The surface covered by the antibody is a patch of β-strand and adjoining loop on the B5 domain of the phenylalanine–tRNA ligase beta subunit from Blochmanniella floridana, where aliphatic side chains lie among polar and charged ones.

The target sequence is: PKIKIIKLHRSKLNMILGFYIPDQKIINILTNLGFQVETQGHNWIVSTPSWRFDINIEENVISEIIRIYGYNHIPK

The starting Fv, with its heavy and light variable domains, is: VH: QITLKESGPTLVKPTQTLTLTCTFSGFSLTTPGKGVSWIRQPPGKALEWLASIDWDDKKSYNPSLKSRLTVTKDTSKNQVVLTMTNMDPVDTATYYCARSDDNIIDYWGQGTLVTVSS VL: DIQMTQSPSSLSTSVGDRVTITCRASQDVILLVAWYQQKPGKAPKLLIYDADKLQSGVASRFSGSGSGTDFTFTISSLQPEDVATYFCQQYKNNLYTFGQGTKLEIK

Predicted complex (target, then binder):
Amino acid sequence: PKIKIIKLHRSKLNMILGFYIPDQKIINILTNLGFQVETQGHNWIVSTPSWRFDINIEENVISEIIRIYGYNHIPK
Amino acid sequence: QITLKESGPTLVKPTQTLTLTCTFSGFSLTTPGKGVSWIRQPPGKALEWLASIDWDDKKSYNPSLKSRLTVTKDTSKNQVVLTMTNMDPVDTATYYCARSDDNIIDYWGQGTLVTVSS
Amino acid sequence: DIQMTQSPSSLSTSVGDRVTITCRASQDVILLVAWYQQKPGKAPKLLIYDADKLQSGVASRFSGSGSGTDFTFTISSLQPEDVATYFCQQYKNNLYTFGQGTKLEIK
């Protein structure tokens, strides 16, 4: 299995989302999905889990964040 | 078009303070991800990074030179200023300012040679 | 400080040859390495960033690879205009360190 290293840009994430997610929530979402995450300035370096063959580009990572964050913000 | 230009004295005496100004166009230091870095190159030698300042005013300095360096910006004038104290003949170099985009230095000024001599 | 050790320090080869320059980081820099071309009397020009990404407007004969501590820069087929000094540079944690350079000449 190949591990991919993908740079996740805060600016692209914000542009696609249309709103801000705090850094720690982004880190938690990705680490709970099995990614390794390292902060680089305002961006992140993300290492894919070995079983996620479907994650190859930044847009795939952003889609995972959108999916999980939307789910986690269901009104109580 | 992105351009950067260094200005300031070309001759400085030992112990004096060097002040260099980087004037740039084609981008703004109010844009997230953008920054300006100062790099020098002694004649015939390797490049040495000095300092950086980014859009949110975060400053970074080469640890070996940190006590001698100050970097500031004026975003309304598209300018960044480097101050380096206690100049010595070993500090003779071409000084560059350059744009950083998400920490990648992608556009460089033409450089200015600063000679430190009695 | 993360040191970047570049080899060879100079290289002389023929037009059309494949050129390989290596850079070793003293610590893990992940993929945060750029490669620059500098011609005499001129400022450096960015060629490669994030180890293997080609900068816009740069010829496809230039490429990069590597991760962690070992990085390679390649010119697939050397052209006369490629005579220059080449530098690697790391940018982990907003601190920048350059290799000492590789002077490339044509025989």

Every complex described here is a computed model, and every binding outcome is a prediction drawn from such models, not a measurement. Numbering is sequential along each chain, and binder residues are labelled heavy or light.

At the outset, CDR-L1 lies against target I5, E38, Q40 and I45, light D50 forms a salt bridge with target K7, and CDR-L3 makes backbone hydrogen bonds to target Q40. Heavy W55 and D56 meet target H42, while heavy D102 hydrogen-bonds to target N43. Each candidate is built from, and compared with, the best design so far, called the incumbent.

The first candidate combines heavy W55→F in CDR-H2 with light N93→L in CDR-L3. The tryptophan rests against target H42, and the asparagine has a backbone hydrogen bond to target Q40. Our calculations indicate that the pair disfavors complex formation, so the starting design stays. No reliable pose emerges. A smaller ring may cover the histidine less well, but the two swaps cannot be separated.

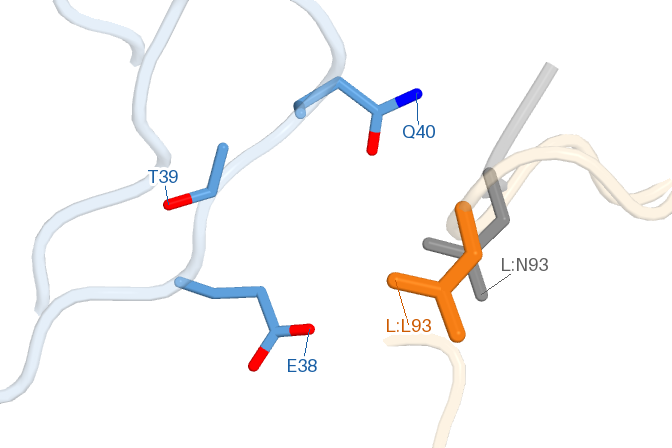
Light N93→L beside target E38, T39 and Q40, with the old side chain in gray, the new one in orange and the target's residues in blue. Only one of the repeated predictions is pictured each time, with dashes for its possible hydrogen bonds; the text counts only contacts that most of the models share.

Light K92, in CDR-L3, only grazes target E38 and Q40. Consider light K92→E, which is predicted to worsen binding and is not kept. The model cannot place this variant with confidence, though repulsion between the new carboxylate and target E38 is a plausible cause.

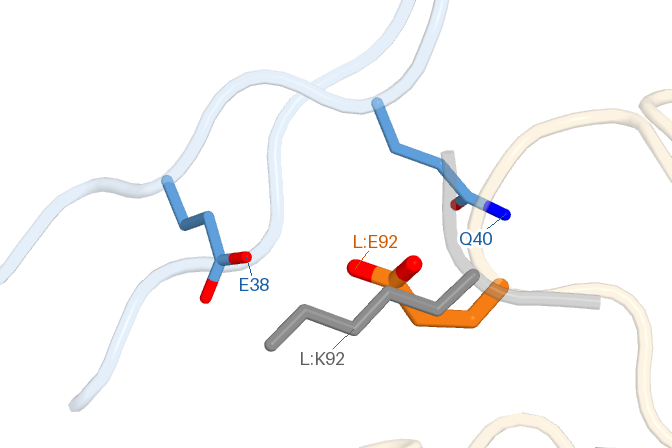
Light K92→E with target E38 and Q40.

In CDR-L1, light L31→Y and L32→Y replace leucines that lie against target I5 and Q40, respectively. According to the structural model, the double swap decreases binding, and both leucines remain. The new contacts are uncertain, but two phenolic rings may be too bulky for this stretch of the interface.

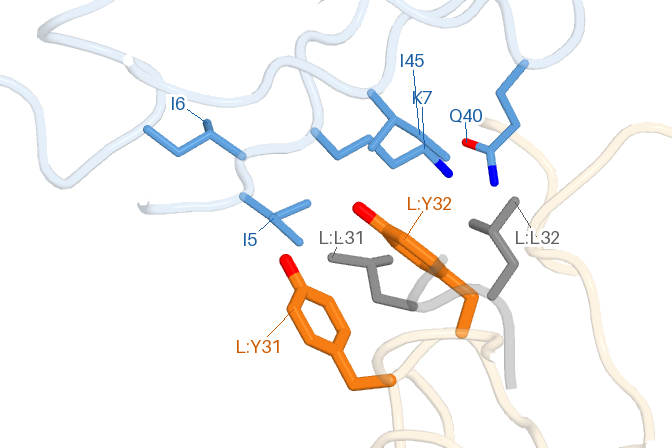
Light L31→Y and L32→Y with target I5, K7, Q40 and I45.

The same leucines, with their contacts to target I5 and Q40, next undergo light L31→T and L32→W. The predicted effect on binding is unfavorable, and the pair is set aside without a dependable pose. Threonine offers less nonpolar surface and tryptophan demands more room, so either could be responsible.

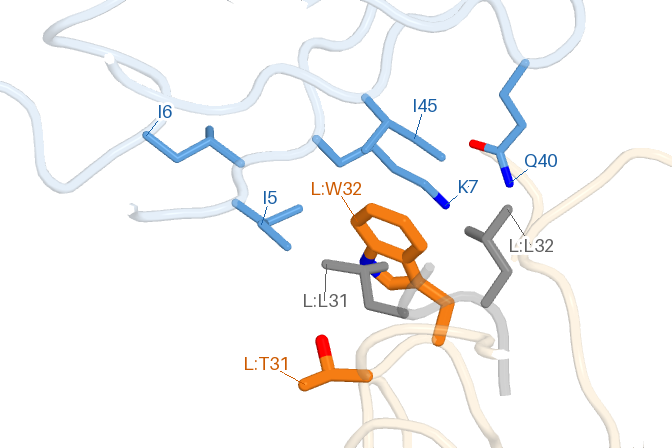
Light L31→T and L32→W with target I5, K7, Q40 and I45.

Light I30→K alters a CDR-L1 residue that touches target I5, E38 and I45. Our calculations indicate that the swap favors complex formation, and this candidate becomes the incumbent. The lysine still lies against both isoleucines but no longer against target E38, and heavy D102 gains a hydrogen bond to target H42. Its methylene groups probably preserve the nonpolar contact while its charged tip stays solvated. No salt bridge from it appears, so the contacts explain the gain only in part.

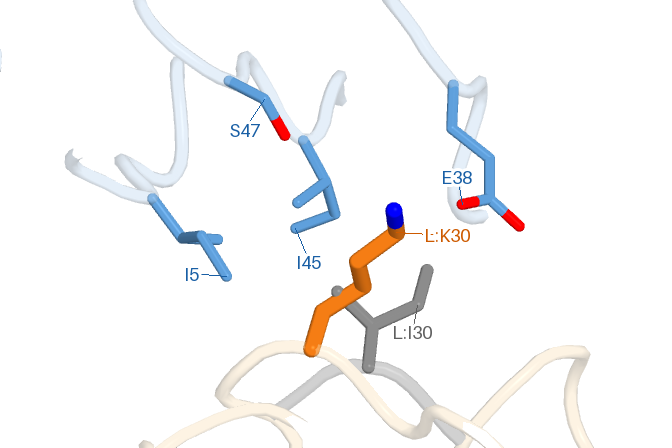
Light I30→K with target I5, E38, I45 and S47.

Heavy P32, in CDR-H1, brushes target H42, while light N93 holds its backbone hydrogen bond to target Q40. Consider heavy P32→N with light N93→S, a pairing expected to worsen binding greatly. It yields no trustworthy pose and is dropped. Losing proline could loosen CDR-H1, although the serine may contribute too.

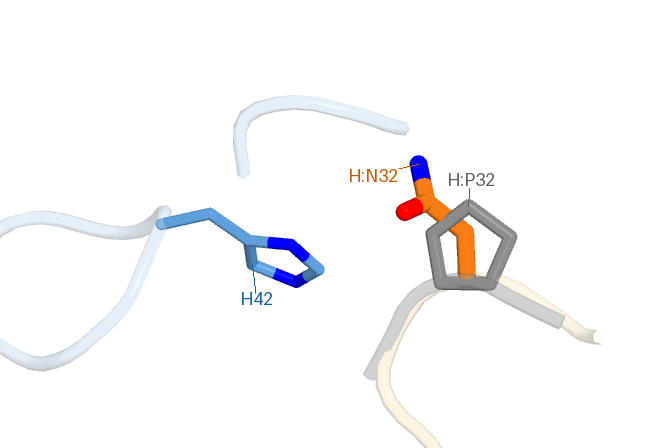
Heavy P32→N, laid onto the earlier design's pose, with target H42.

Light L31→K puts a positive charge where leucine meets target I5. According to the structural model, the swap sharply decreases binding, and the incumbent stands. The complex is not confidently placed. Lysine presumably makes a poor partner for the isoleucine at this position, and nearby target K7 may repel it.

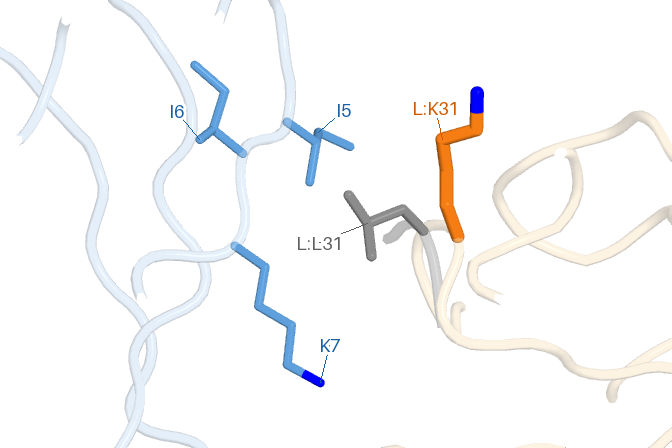
Light L31→K with target I5, I6 and K7.

Heavy G33→I adds a side chain to a CDR-H1 position that scarcely reaches target H42. The computed effect on binding is roughly null, so glycine is retained. The isoleucine settles against target H42 and light D50 against target K7, but hydrogen bonds are lost from heavy D102 to target H42 and from heavy N103 to target Q40. The added packing and lost polar contacts may cancel.

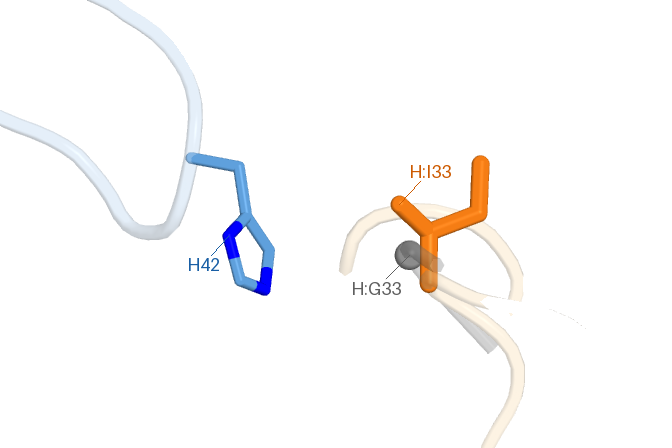
Heavy G33→I with target H42.

Heavy G33→V changes the same glycine at the edge of target H42, together with light Y91→F at a CDR-L3 position with a backbone hydrogen bond to target Q40. Our calculations indicate that the pair is about neutral toward complex formation, and it is not adopted. Valine reproduces the gains and losses seen with isoleucine. Phenylalanine keeps the backbone bond, which suggests that the tyrosine hydroxyl matters little.

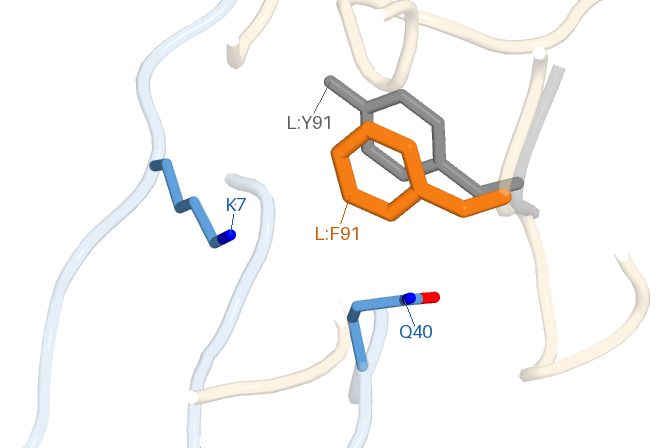
Light Y91→F with target K7 and Q40.

A negative charge can also replace the leucine that contacts target I5. Consider light L31→E, which is predicted to make binding far worse, leaving the incumbent in place. No clear pose results. Since both charges fare badly, loss of hydrophobic contact is a likelier common cause than repulsion from target K7.

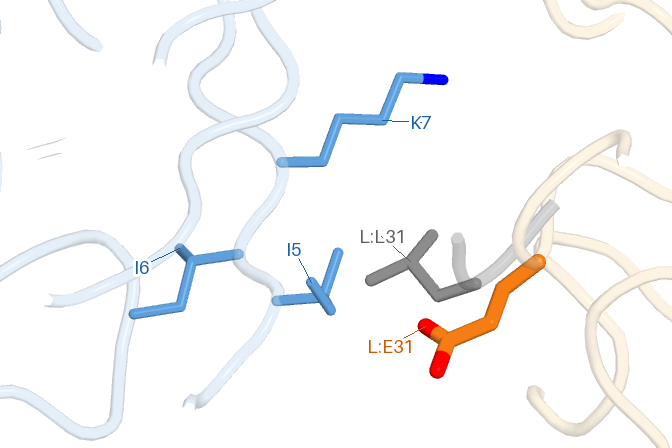
Light L31→E with target I5, I6 and K7.

Light L31→I and N93→G together alter the contact with target I5 and a residue whose backbone bonds to target Q40. According to the structural model, the pair increases binding, and both swaps pass into the new incumbent. Each contact survives. Isoleucine may fit its partner more closely, or glycine may let CDR-L3 make its bond with less strain, but the contacts do not show which swap matters.

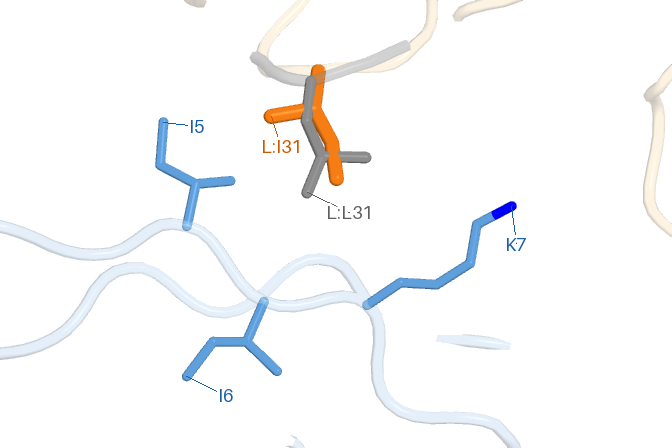
Light L31→I with target I5, I6 and K7.

Light I31→Y exchanges the isoleucine now resting on target I5 for an aromatic residue. The modelled effect on binding is strongly unfavorable, and isoleucine stays. Although the geometry is unresolved, tyrosine is here the only change, which supports the inference that this position cannot accommodate a large, partly polar ring.

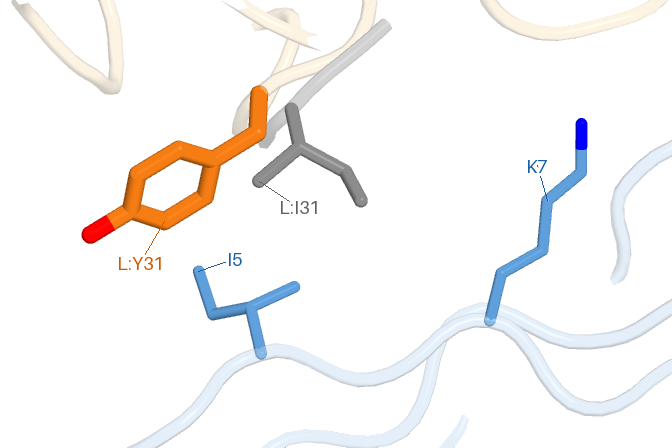
Light I31→Y with target I5 and K7.

Light G93→D places a carboxylate on the residue that shares a backbone hydrogen bond with target Q40. Our calculations indicate that it disfavors complex formation, so glycine is kept. The aspartate makes no persistent contact with the target. Because asparagine supports the bond, the cause is more likely the charge than the mere presence of a side chain.

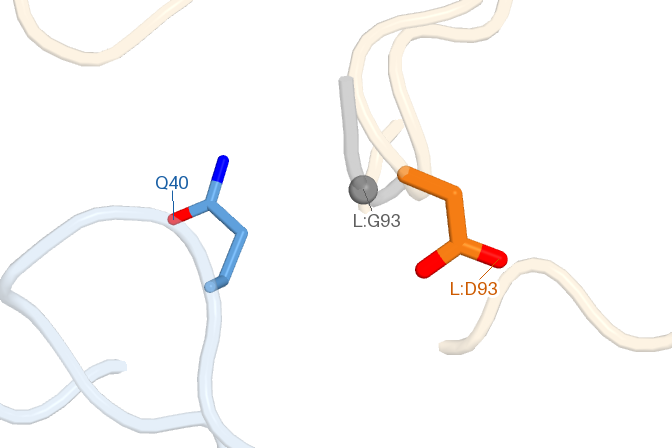
Light G93→D with target Q40.

Heavy G33 still lies at the margin of target H42, and light Y91 has its backbone bond to target Q40. Consider heavy G33→Y with light Y91→N, which together are predicted to improve binding and are carried forward. The new tyrosine lies against target S11 and H42, and the asparagine preserves the backbone bond. Light N94 gains a hydrogen bond to target Q40, while heavy D102 loses its bond to target H42. Broader coverage by the ring, a better-seated CDR-L3, or both could account for the gain.

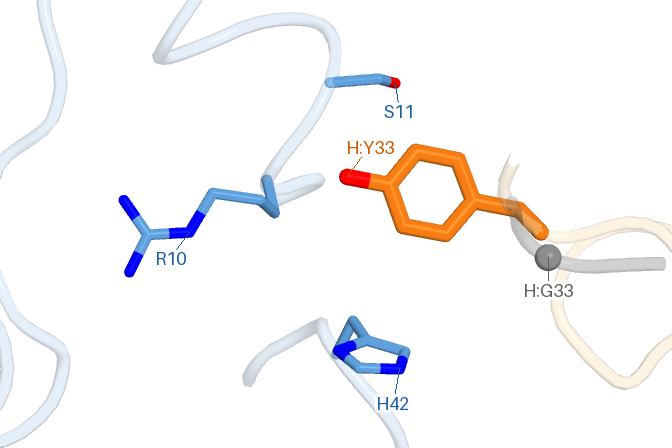
Heavy G33→Y with target R10, S11 and H42.

Light I31→V shortens the side chain facing target I5 by one carbon. According to the structural model, this decreases binding, and the incumbent is unchanged. Valine still reaches target I5, and light L32 gains contact with target K7, so the contacts alone do not explain the loss. The smaller residue may fill the space less completely.

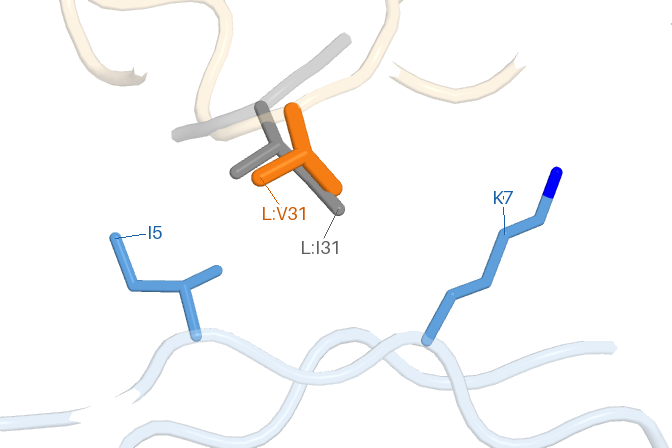
Light I31→V with target I5 and K7.

Heavy D102→L replaces the CDR-H3 aspartate that hydrogen-bonds to target N43, and light L32→M replaces a leucine now lying across target Q40 and I45. The predicted effect on binding is highly unfavorable, and neither swap is retained. No convincing pose is obtained. A leucine side chain cannot form hydrogen bonds and methionine is more flexible than the residue it replaces, so either may contribute.

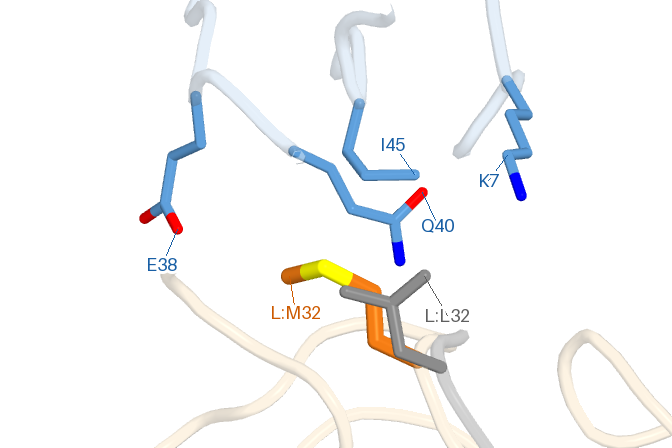
Light L32→M with target K7, E38, Q40 and I45.

Heavy Y33→G removes the ring covering target S11 and H42, while heavy N103→E changes a CDR-H3 residue that skims target Q40 and G41. Our calculations indicate that the pair is approximately neutral toward complex formation, and the incumbent holds. Glycine has no lasting target contact, and glutamate only grazes target Q40, G41 and H42. Either the tyrosine contributes less than its contacts suggest, or the glutamate compensates in a way they do not reveal.

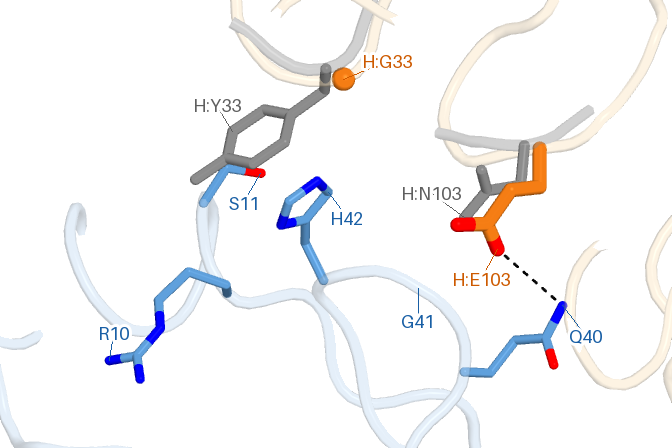
Heavy Y33→G and N103→E with target R10, S11, Q40, G41 and H42.

The best design overall carries heavy G33→Y and light I30→K, L31→I, Y91→N and N93→G, and it is predicted to bind far better than the start, with a confidently modelled interface.

Its sequence is: VH: QITLKESGPTLVKPTQTLTLTCTFSGFSLTTPYKGVSWIRQPPGKALEWLASIDWDDKKSYNPSLKSRLTVTKDTSKNQVVLTMTNMDPVDTATYYCARSDDNIIDYWGQGTLVTVSS VL: DIQMTQSPSSLSTSVGDRVTITCRASQDVKILVAWYQQKPGKAPKLLIYDADKLQSGVASRFSGSGSGTDFTFTISSLQPEDVATYFCQQNKGNLYTFGQGTKLEIK

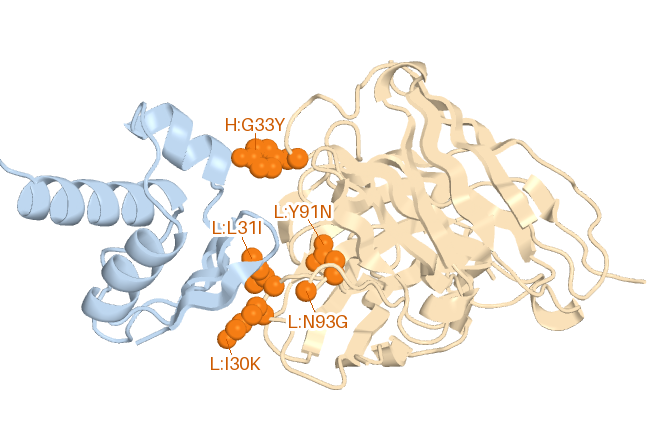
The whole final complex, with the target in pale blue, the binder in pale orange and the side chains that differ from the start as orange spheres.

The predictions favor a binder that covers target I5 and I45 with aliphatic surface of a suitable size. The clearest preference is at light 31, where isoleucine or leucine suits target I5, valine does worse than isoleucine, and tyrosine or either charge is very costly. Light K30 and L32 cover target I45. Lysine outperforms isoleucine at the former, whereas the leucine is only ever replaced alongside another swap.

Around target Q40, the models favor a CDR-L3 that offers hydrogen bonds from light N94 and the backbone at light 91 and 93. The bond at light 91 tolerates several side chains, while light 93 does better with glycine than with aspartate. Complementary charges flank this region, with light D50 pairing with target K7 and light K92 with target E38.

At target H42 and N43, the favored design keeps the aromatic heavy W55 and the hydrogen-bonding heavy D56 and D102, while heavy 33 appears permissive. The changes that the predictions most clearly advise against are charge or aromatic bulk at light 31 and acidic side chains at light 92 or 93.